The surface covered by the binder is largely helical, with strands and loops along its margins, and it mixes hydrophobic side chains with charged and polar ones. It belongs to a protein kinase domain-containing protein from Thermoactinomycetaceae, and the sequence used may be one domain of that protein.

Target sequence: MIIQFLYEDGRSQVHDFLQSIRFQAEADSDYAHTFEGMMKVIAHLHQMKWLPYNLKNYWISLKTTNGYKKFHPLQSIPSPSYHLKLYEIRYNHIYSTDPRTLHWGARIFFFRERVNKQQVLFLTRALMVYDTLDLELNRKSEELYEVCRQLSFEIYIDFLENPSKYLLRGNDS

The starting design, a 79-residue minibinder, meets this surface through its third and fourth helices.

Starting sequence: MSELLKKADTPEGEKKMLKVLRKLIKKVEKGEFTLKSIFAMDDVLAALSIAPEETRKKVDKVYDEFFKKLIKKDEEDMQ

Predicted complex (target, then binder):
């Protein structure tokens, strides 16, 4: 499937998010492992012809520093409308030497549309989520997740009416 | 924005994407795949998001070859 960034005022929030992790990855192995994991998940989606019918049965396996990791990279997002199917890409990283307490996860919201007989995944918003001993950080990331989820539905609705607004110049019309 | 992204809609960009992917295949085969190799994957994927359909078709074939080899190598290293 084609992986497509969405642009607003010449910038993609998702691309900027990935670039932020990439920038930190050179000096921080936790960011390096997170970036590698996310890029491998995206590359798996790139090879697929369509999304799995049952996302709960879709697993991938990735080599990590803690061995071979098997996980669900995709989740459906509850939608207010049958016509507005939203999804998320998921990658969780165990950050701490204390296995009970510290991890983060990268999340990328997307929708799917068929364009010229090809399935395209349109990436809307991305964030880090936290499950740490810092309860305020955890709560703030939960609030940001809800904001990104709501914005992703708003972008999807607006895209259906104004697709060229979110695309850089190229193969339009 | 990477140099590859800037040229993604040109024959020059197509040739560069293919060159990067062939280099990545060799790095996987030699066991020299690193974080910088992941950065090169990101550069190609971003450029493909805006590339013309004809460019995407050509580059996707080599991208699929690269990624299948990467996953196979990762599985072998775990066993």
């Amino acid at each position: 499937m084609i992986i497509q960034f969405l642009y607003e005022d010449g910038r993609s929030q998702v691309h900027d998010f990935l670039q932020s992790i990439r920038f930190q990855a050179e000096a921080d192995s936790d960011y390096a492992h997170t970036f590698e994991g996310m890029m491998k998940v995206i590359a798996h989606l790139h090879q697929m012809k369509w999304l799995p019918y049952n996302l709960k049965n879709y697993w991938i396996s990735l080599k990590t520093t803690n061995g071979y990791k098997k996980f669900h990279p995709l989740q459906s997002i509850p939608s207010p409308s049958y016509h507005l199917k939203l999804y998320e890409i998921r990658y969780n990283h165990i950050y701490s030497t204390d296995p009970r307490t510290l991890h983060w996860g990268a999340r990328i919201f997307f929708f799917r549309e068929r364009v010229n007989k090809q399935q395209v995944l349109f990436l809307t918003r991305a964030l880090m989520v936290y499950d740490t001993l810092d309860l305020e950080l955890n709560r703030k990331s939960e609030e940001l997740y809800e904001v990104c989820r709501q914005l992703s539905f708003e972008i999807y609705i607006d895209f259906l009416e104004n697709p060229s607004k979110y695309l850089l110049r190229g193969n339009d019309s | 924005m990477s140099e590859l992204l800037k040229k993604a809609d040109t024959p020059e960009g197509e040739k560069k994407m293919l060159k990067v992917l062939r280099k990545l295949i060799k790095k996987v085969e030699k066991g020299e795949f690193t974080l910088k190799s992941i950065f090169a994957m990101d550069d190609v994927l971003a450029a493909l998001s805006i590339a013309p359909e004809e460019t995407r078709k050509k580059v996707d074939k080599v991208y699929d070859e690269f990624f299948k080899k990467l996953i196979k190598k990762d599985e072998e290293d775990m066993q």

The structures described here are predictions, and every statement about binding is inferred from them rather than measured. Each design is compared with its parent, the best design up to that point. Substituted residues always belong to the binder, and their contact partners to the target.

The first design changes aspartate 42 to glutamate, arginine 56 to glutamate and leucine 70 to aspartate. In helix 3, Asp42 bonds to Gln19 and Arg22 and rests against Phe35 and Met39. In helix 4, Arg56 touches Ile2 and Leu70 grazes Lys40. Predicted binding is far weaker. Glu42 keeps the aspartate's partners, but the other new residues hold no steady contact and the binder shifts. Added negative charge may disturb the fit, although no single substitution can be blamed.

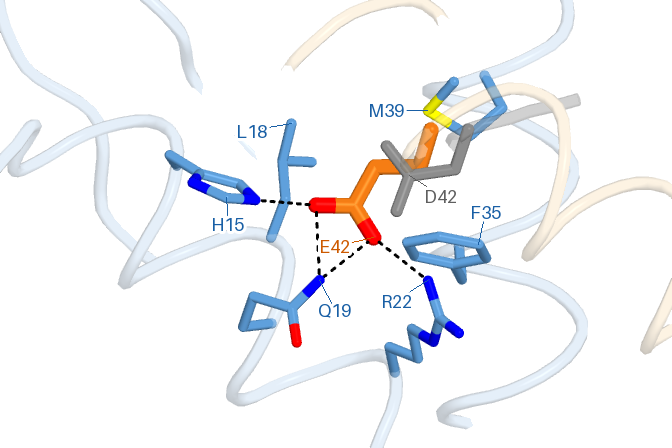
Aspartate 42 (gray) to glutamate (orange), with target residues including Gln19, Arg22, Phe35 and Met39 in blue. Dashes in these pictures mark polar contacts in a single prediction; some don't hold up in repeat predictions, and the text doesn't count them.

Changing aspartate 43 to glutamine concerns a helix 3 residue that forms a salt bridge with Arg22. The modelled interface deteriorates sharply. Neutral Gln43 only brushes the arginine, which also loses its bonds to the binder's Phe39 and Asp42. The charge pair probably holds Arg22 in place for these neighbours.

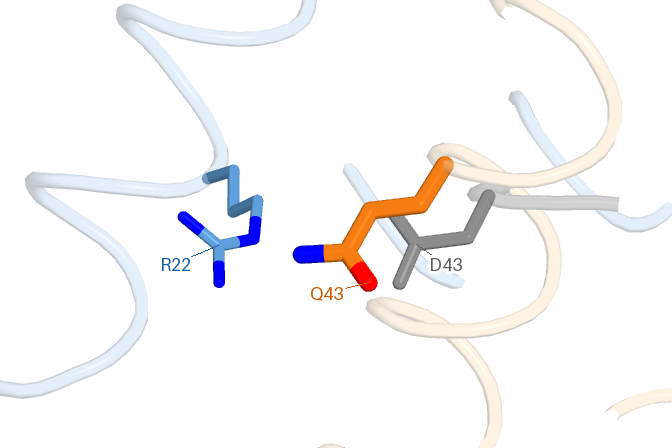
Aspartate 43 to glutamine, beside target Arg22.

In helix 4, tyrosine 63 lies against Ala43 and His46, and the next design changes it to phenylalanine. Predicted binding is stronger, and this design becomes the parent. The ring now makes only slight contact with His46, while the binder's Asp64 gains a hydrogen bond to Gln47. Removing the hydroxyl may spare the cost of burying a polar group.

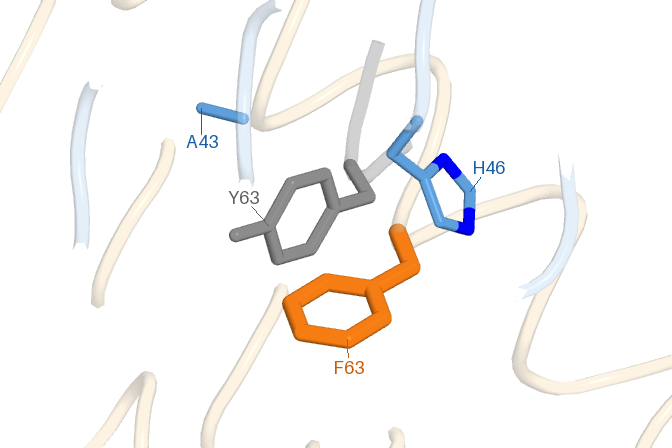
Tyrosine 63 to phenylalanine, with target Ala43 and His46.

Lysine 68 to glutamate reverses the charge of a helix 4 residue that just reaches Gln47. Predicted binding is essentially unchanged, and the parent stays. The glutamate is equally peripheral, which probably explains why charge matters little here.

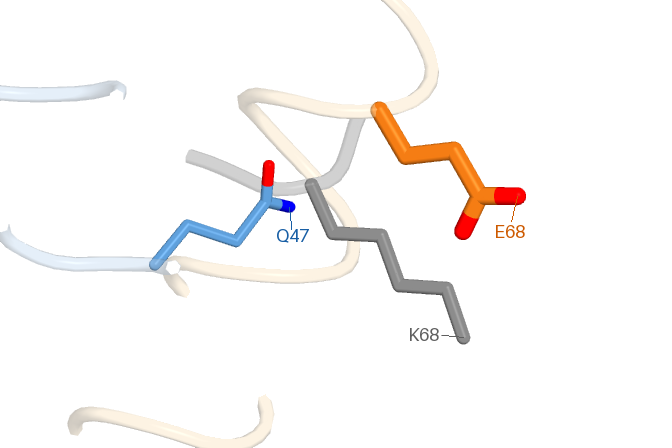
Lysine 68 to glutamate, near target Gln47.

Isoleucine 38 to proline alters a helix 3 residue seated against Phe35, Glu36 and Met39. The result is much weaker predicted binding. Pro38 merely skims Arg22, and the binder's Leu35 and Phe39 lose contacts. Proline cannot donate a backbone hydrogen bond, so it may distort the helix as well as vacate the hydrophobic patch.

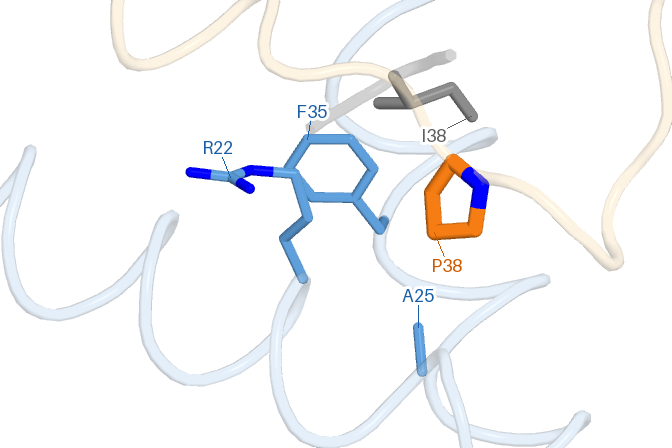
Isoleucine 38 to proline, with the old binder laid onto the new pose near target Arg22, Ala25 and Phe35.

Another design combines isoleucine 38 to serine, aspartate 60 to glutamine and methionine 78 to alanine. Ile38 occupies the patch just described, while in helix 4 Asp60 hydrogen-bonds to His46 and Met78 touches Ser61 and Tyr68. The modelled interface deteriorates. Gln60 keeps the histidine bond, but Ser38 retains only Phe35 and Ala78 only Tyr68. Lost hydrophobic bulk is a plausible cause, though the effects cannot be separated.

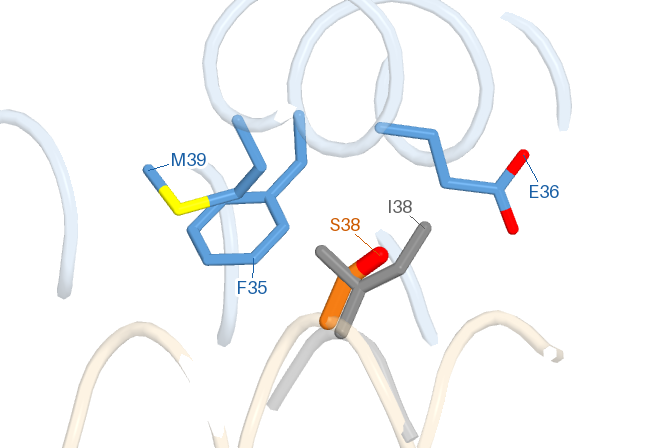
Isoleucine 38 to serine, with target Phe35, Glu36 and Met39.

Leucine 35, which rests against Ala25 and Ala32 from helix 3, is next changed to arginine. The modelled interface neither improves nor deteriorates appreciably, so the substitution is not kept. Arg35 preserves both contacts and hydrogen-bonds to the Ala25 backbone. Its aliphatic stem apparently stands in for leucine.

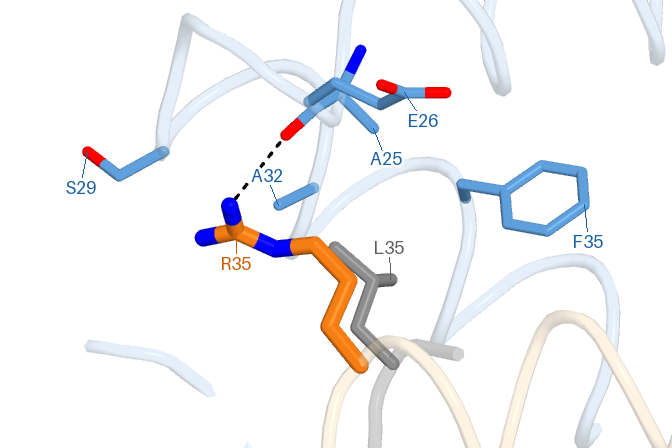
Leucine 35 to arginine, with target Ala25, Ala32 and their neighbours.

Isoleucine 38 to methionine is then paired with aspartate 60 to tyrosine and isoleucine 71 to histidine. The original residues contact the Phe35 patch, His46 and, from helix 4, His44 and Gln47, respectively. Predicted binding is far weaker. The binder cannot be placed reliably, so there are no new contacts to interpret and the responsible substitution is unknown.

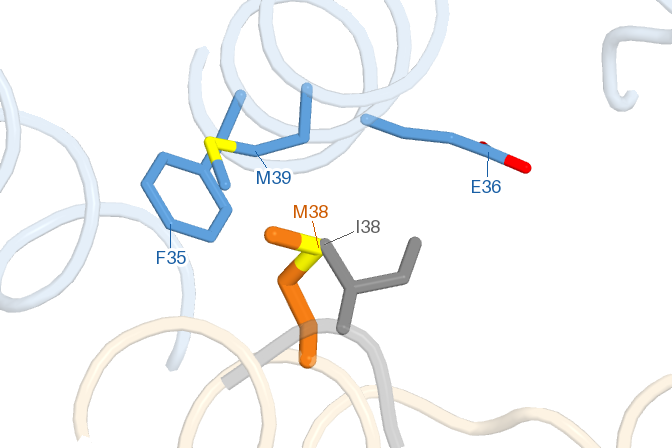
Isoleucine 38 to methionine, with the variant laid onto the parent's pose at target Phe35, Glu36 and Met39.

The next design changes serine 49 to asparagine, isoleucine 50 to phenylalanine and aspartate 64 to serine. In helix 3, Ser49 hydrogen-bonds to the strand residues Gln4 and Phe5, and Ile50 touches Tyr7 and Leu168. In helix 4, Asp64 bonds to His46 and Gln47. The modelled interface improves, and all three substitutions pass into the new parent.

Asn49 hydrogen-bonds to Gln4 and to the backbone of Ile3 and Phe5, Phe50 lies against Tyr7 and Arg169, and Ser64 keeps a bond to Gln47. The binder's Leu5 and Asp9 also engage Arg169, although its Leu45 loses hydrophobic contacts. An amide suits exposed strand backbone, and an aromatic ring suits the flat face of arginine. Either may contribute, but none of the substitutions is tested alone.

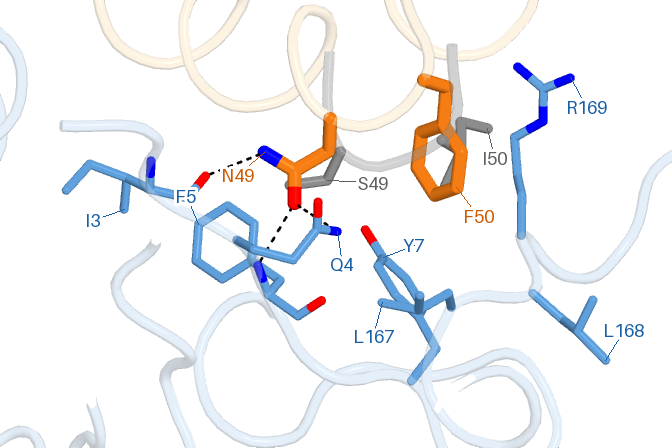
Serine 49 to asparagine and isoleucine 50 to phenylalanine, with target Ile3, Gln4, Phe5, Tyr7 and Arg169.

Phenylalanine 67 to tryptophan enlarges a helix 4 ring that covers Ala43, His44 and Gln47. Predicted binding stays about level, and the parent is retained. Trp67 additionally reaches Lys40, but the binder's Ile71 loses His44, so gain and loss may cancel.

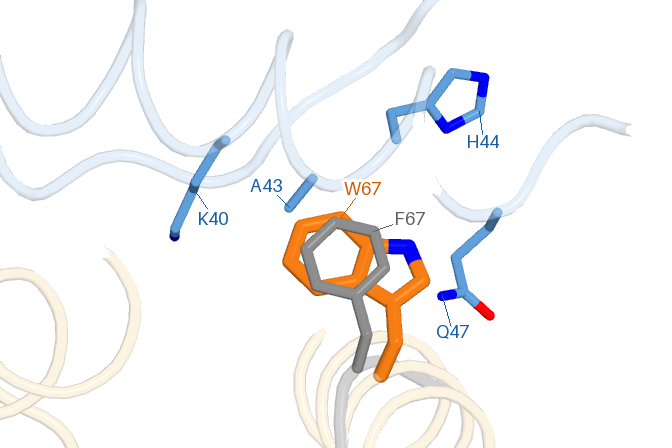
Phenylalanine 67 to tryptophan, with target Lys40, Ala43, His44 and Gln47.

Aspartate 43 to glycine removes the side chain that pairs with Arg22. Predicted binding is weaker. Gly43 has no steady partner, and as with glutamine the missing charge is the likely cause. The smaller penalty here may reflect the different parent.

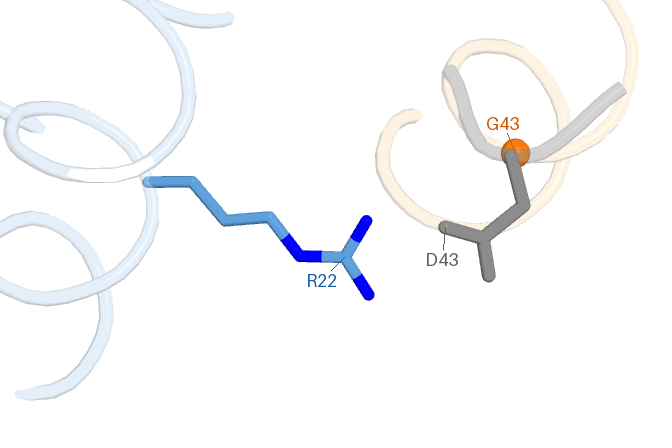
Aspartate 43 to glycine, beside target Arg22.

Near the end of helix 4, aspartate 77 forms a salt bridge with Lys63 and is changed to methionine. The modelled interface holds steady, leaving the parent in place. Met77 still lies against the lysine, suggesting that this outlying charge pair is replaceable.

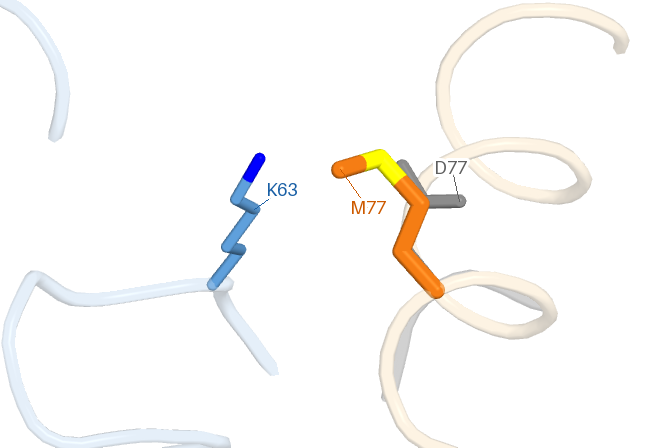
Aspartate 77 to methionine, beside target Lys63.

With phenylalanine 67 to leucine, an aliphatic side chain replaces the ring over Ala43, His44 and Gln47. Here the modelled interface deteriorates. Leu67 keeps Ala43 and Gln47 but exchanges His44 for His46. Since tryptophan is tolerated, the site seems to prefer a broad aromatic face.

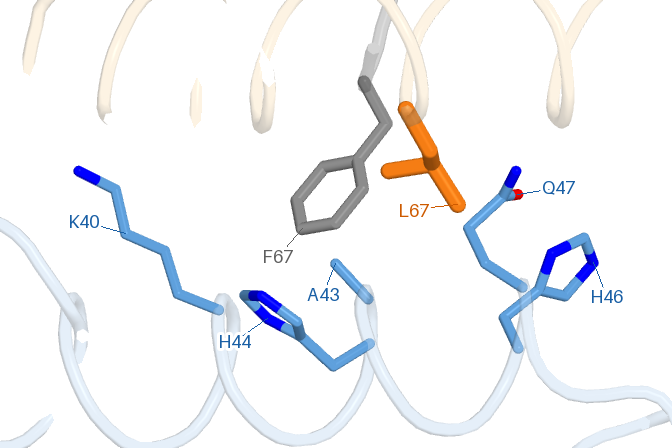
Phenylalanine 67 to leucine, with target Ala43, His44, His46 and Gln47.

Aspartate 42 to leucine replaces the residue that bonds to Gln19 and Arg22 beside Phe35 and Met39. There is little change in predicted binding, and the parent stands. Leu42 gives up the polar bonds but nestles among His15, Leu18, Gln19, Phe35 and Met39. Nonpolar contact probably compensates for them.

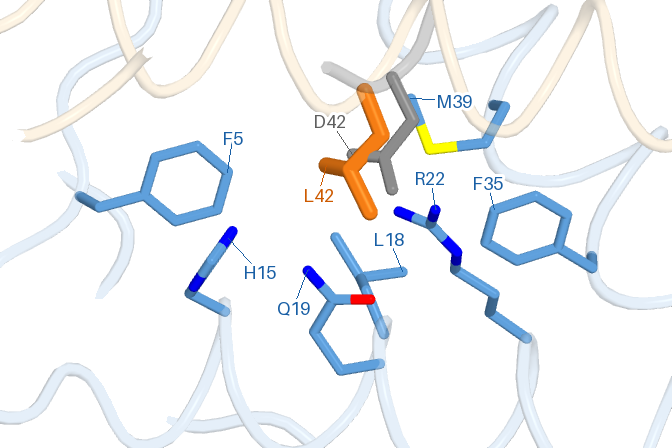
Aspartate 42 to leucine, with target His15, Leu18, Gln19, Arg22, Phe35 and Met39.

Leucine 48 to glutamine affects a helix 3 residue in only marginal contact with His46. Predicted binding becomes much weaker. Gln48 finds no steady partner, the binder shifts, and its Leu5 loses Arg169. So slight an original contact cannot readily explain this, and the leucine may instead support the binder's own core.

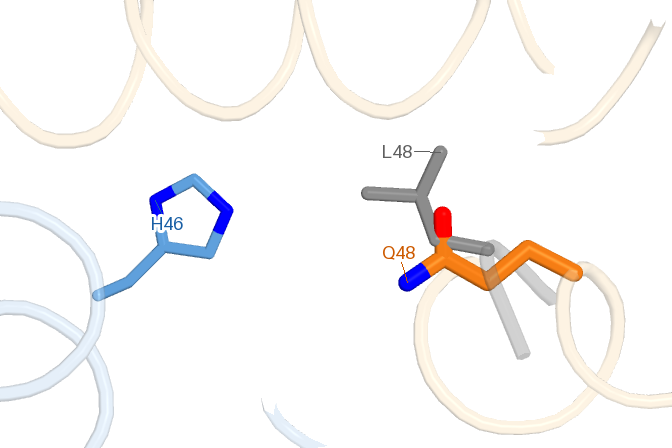
Leucine 48 to glutamine, near target His46.

A further design changes leucine 45 to methionine, arginine 56 to isoleucine and aspartate 60 to leucine. Leu45, in helix 3, touches His46, Arg56 touches Ile2, and Asp60 hydrogen-bonds to His46. The modelled interface deteriorates severely, and no dependable binding arrangement emerges. Leucine cannot supply the aspartate's hydrogen bond, but the cause remains unresolved among the three substitutions.

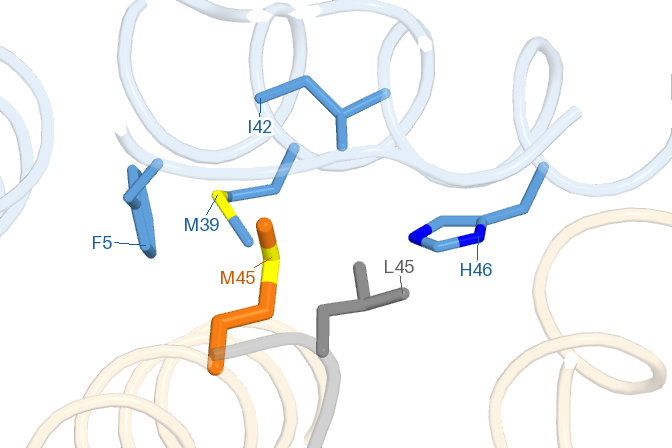
Leucine 45 to methionine, with target Phe5, Met39, Ile42 and His46.

The best design overall carries tyrosine 63 to phenylalanine, serine 49 to asparagine, isoleucine 50 to phenylalanine and aspartate 64 to serine. Its predicted binding is far stronger than that of the starting design, and its interface is modelled with confidence.

Final sequence: MSELLKKADTPEGEKKMLKVLRKLIKKVEKGEFTLKSIFAMDDVLAALNFAPEETRKKVDKVFSEFFKKLIKKDEEDMQ

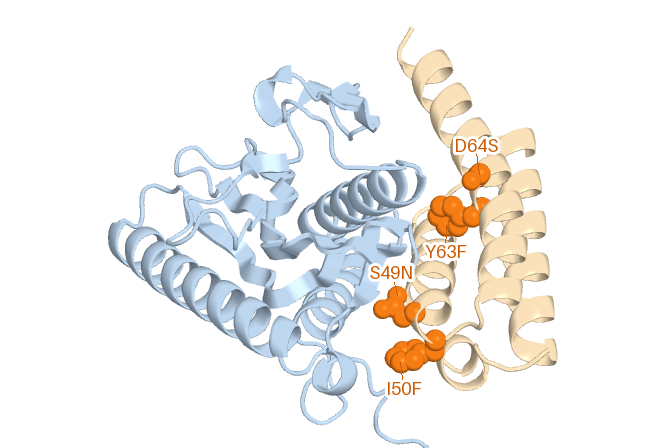
The final complex, with the target pale blue, the binder pale orange and the substituted side chains as orange spheres.

Against this target, the predictions favor a binder with aspartate at 43 facing the target's Arg22, isoleucine at 38 on its Phe35 and Met39 patch, and leucine at 48. Along the target helix bearing Ala43 to Gln47, they favor phenylalanine over tyrosine at binder position 63 and an aromatic ring at 67. They also favor, as a set, asparagine at 49 against the target's strand, phenylalanine at 50 by its Tyr7 and Arg169, and serine at 64.

Binder positions 35, 42, 68 and 77 each tolerate a change in charge without a predicted gain. The changes to avoid are neutralizing position 43, placing proline at 38, making 48 polar and removing the ring at 67. Keeping Arg56 and Asp60 in the binder is prudent, although their replacements fare poorly only in combinations that leave their individual roles uncertain.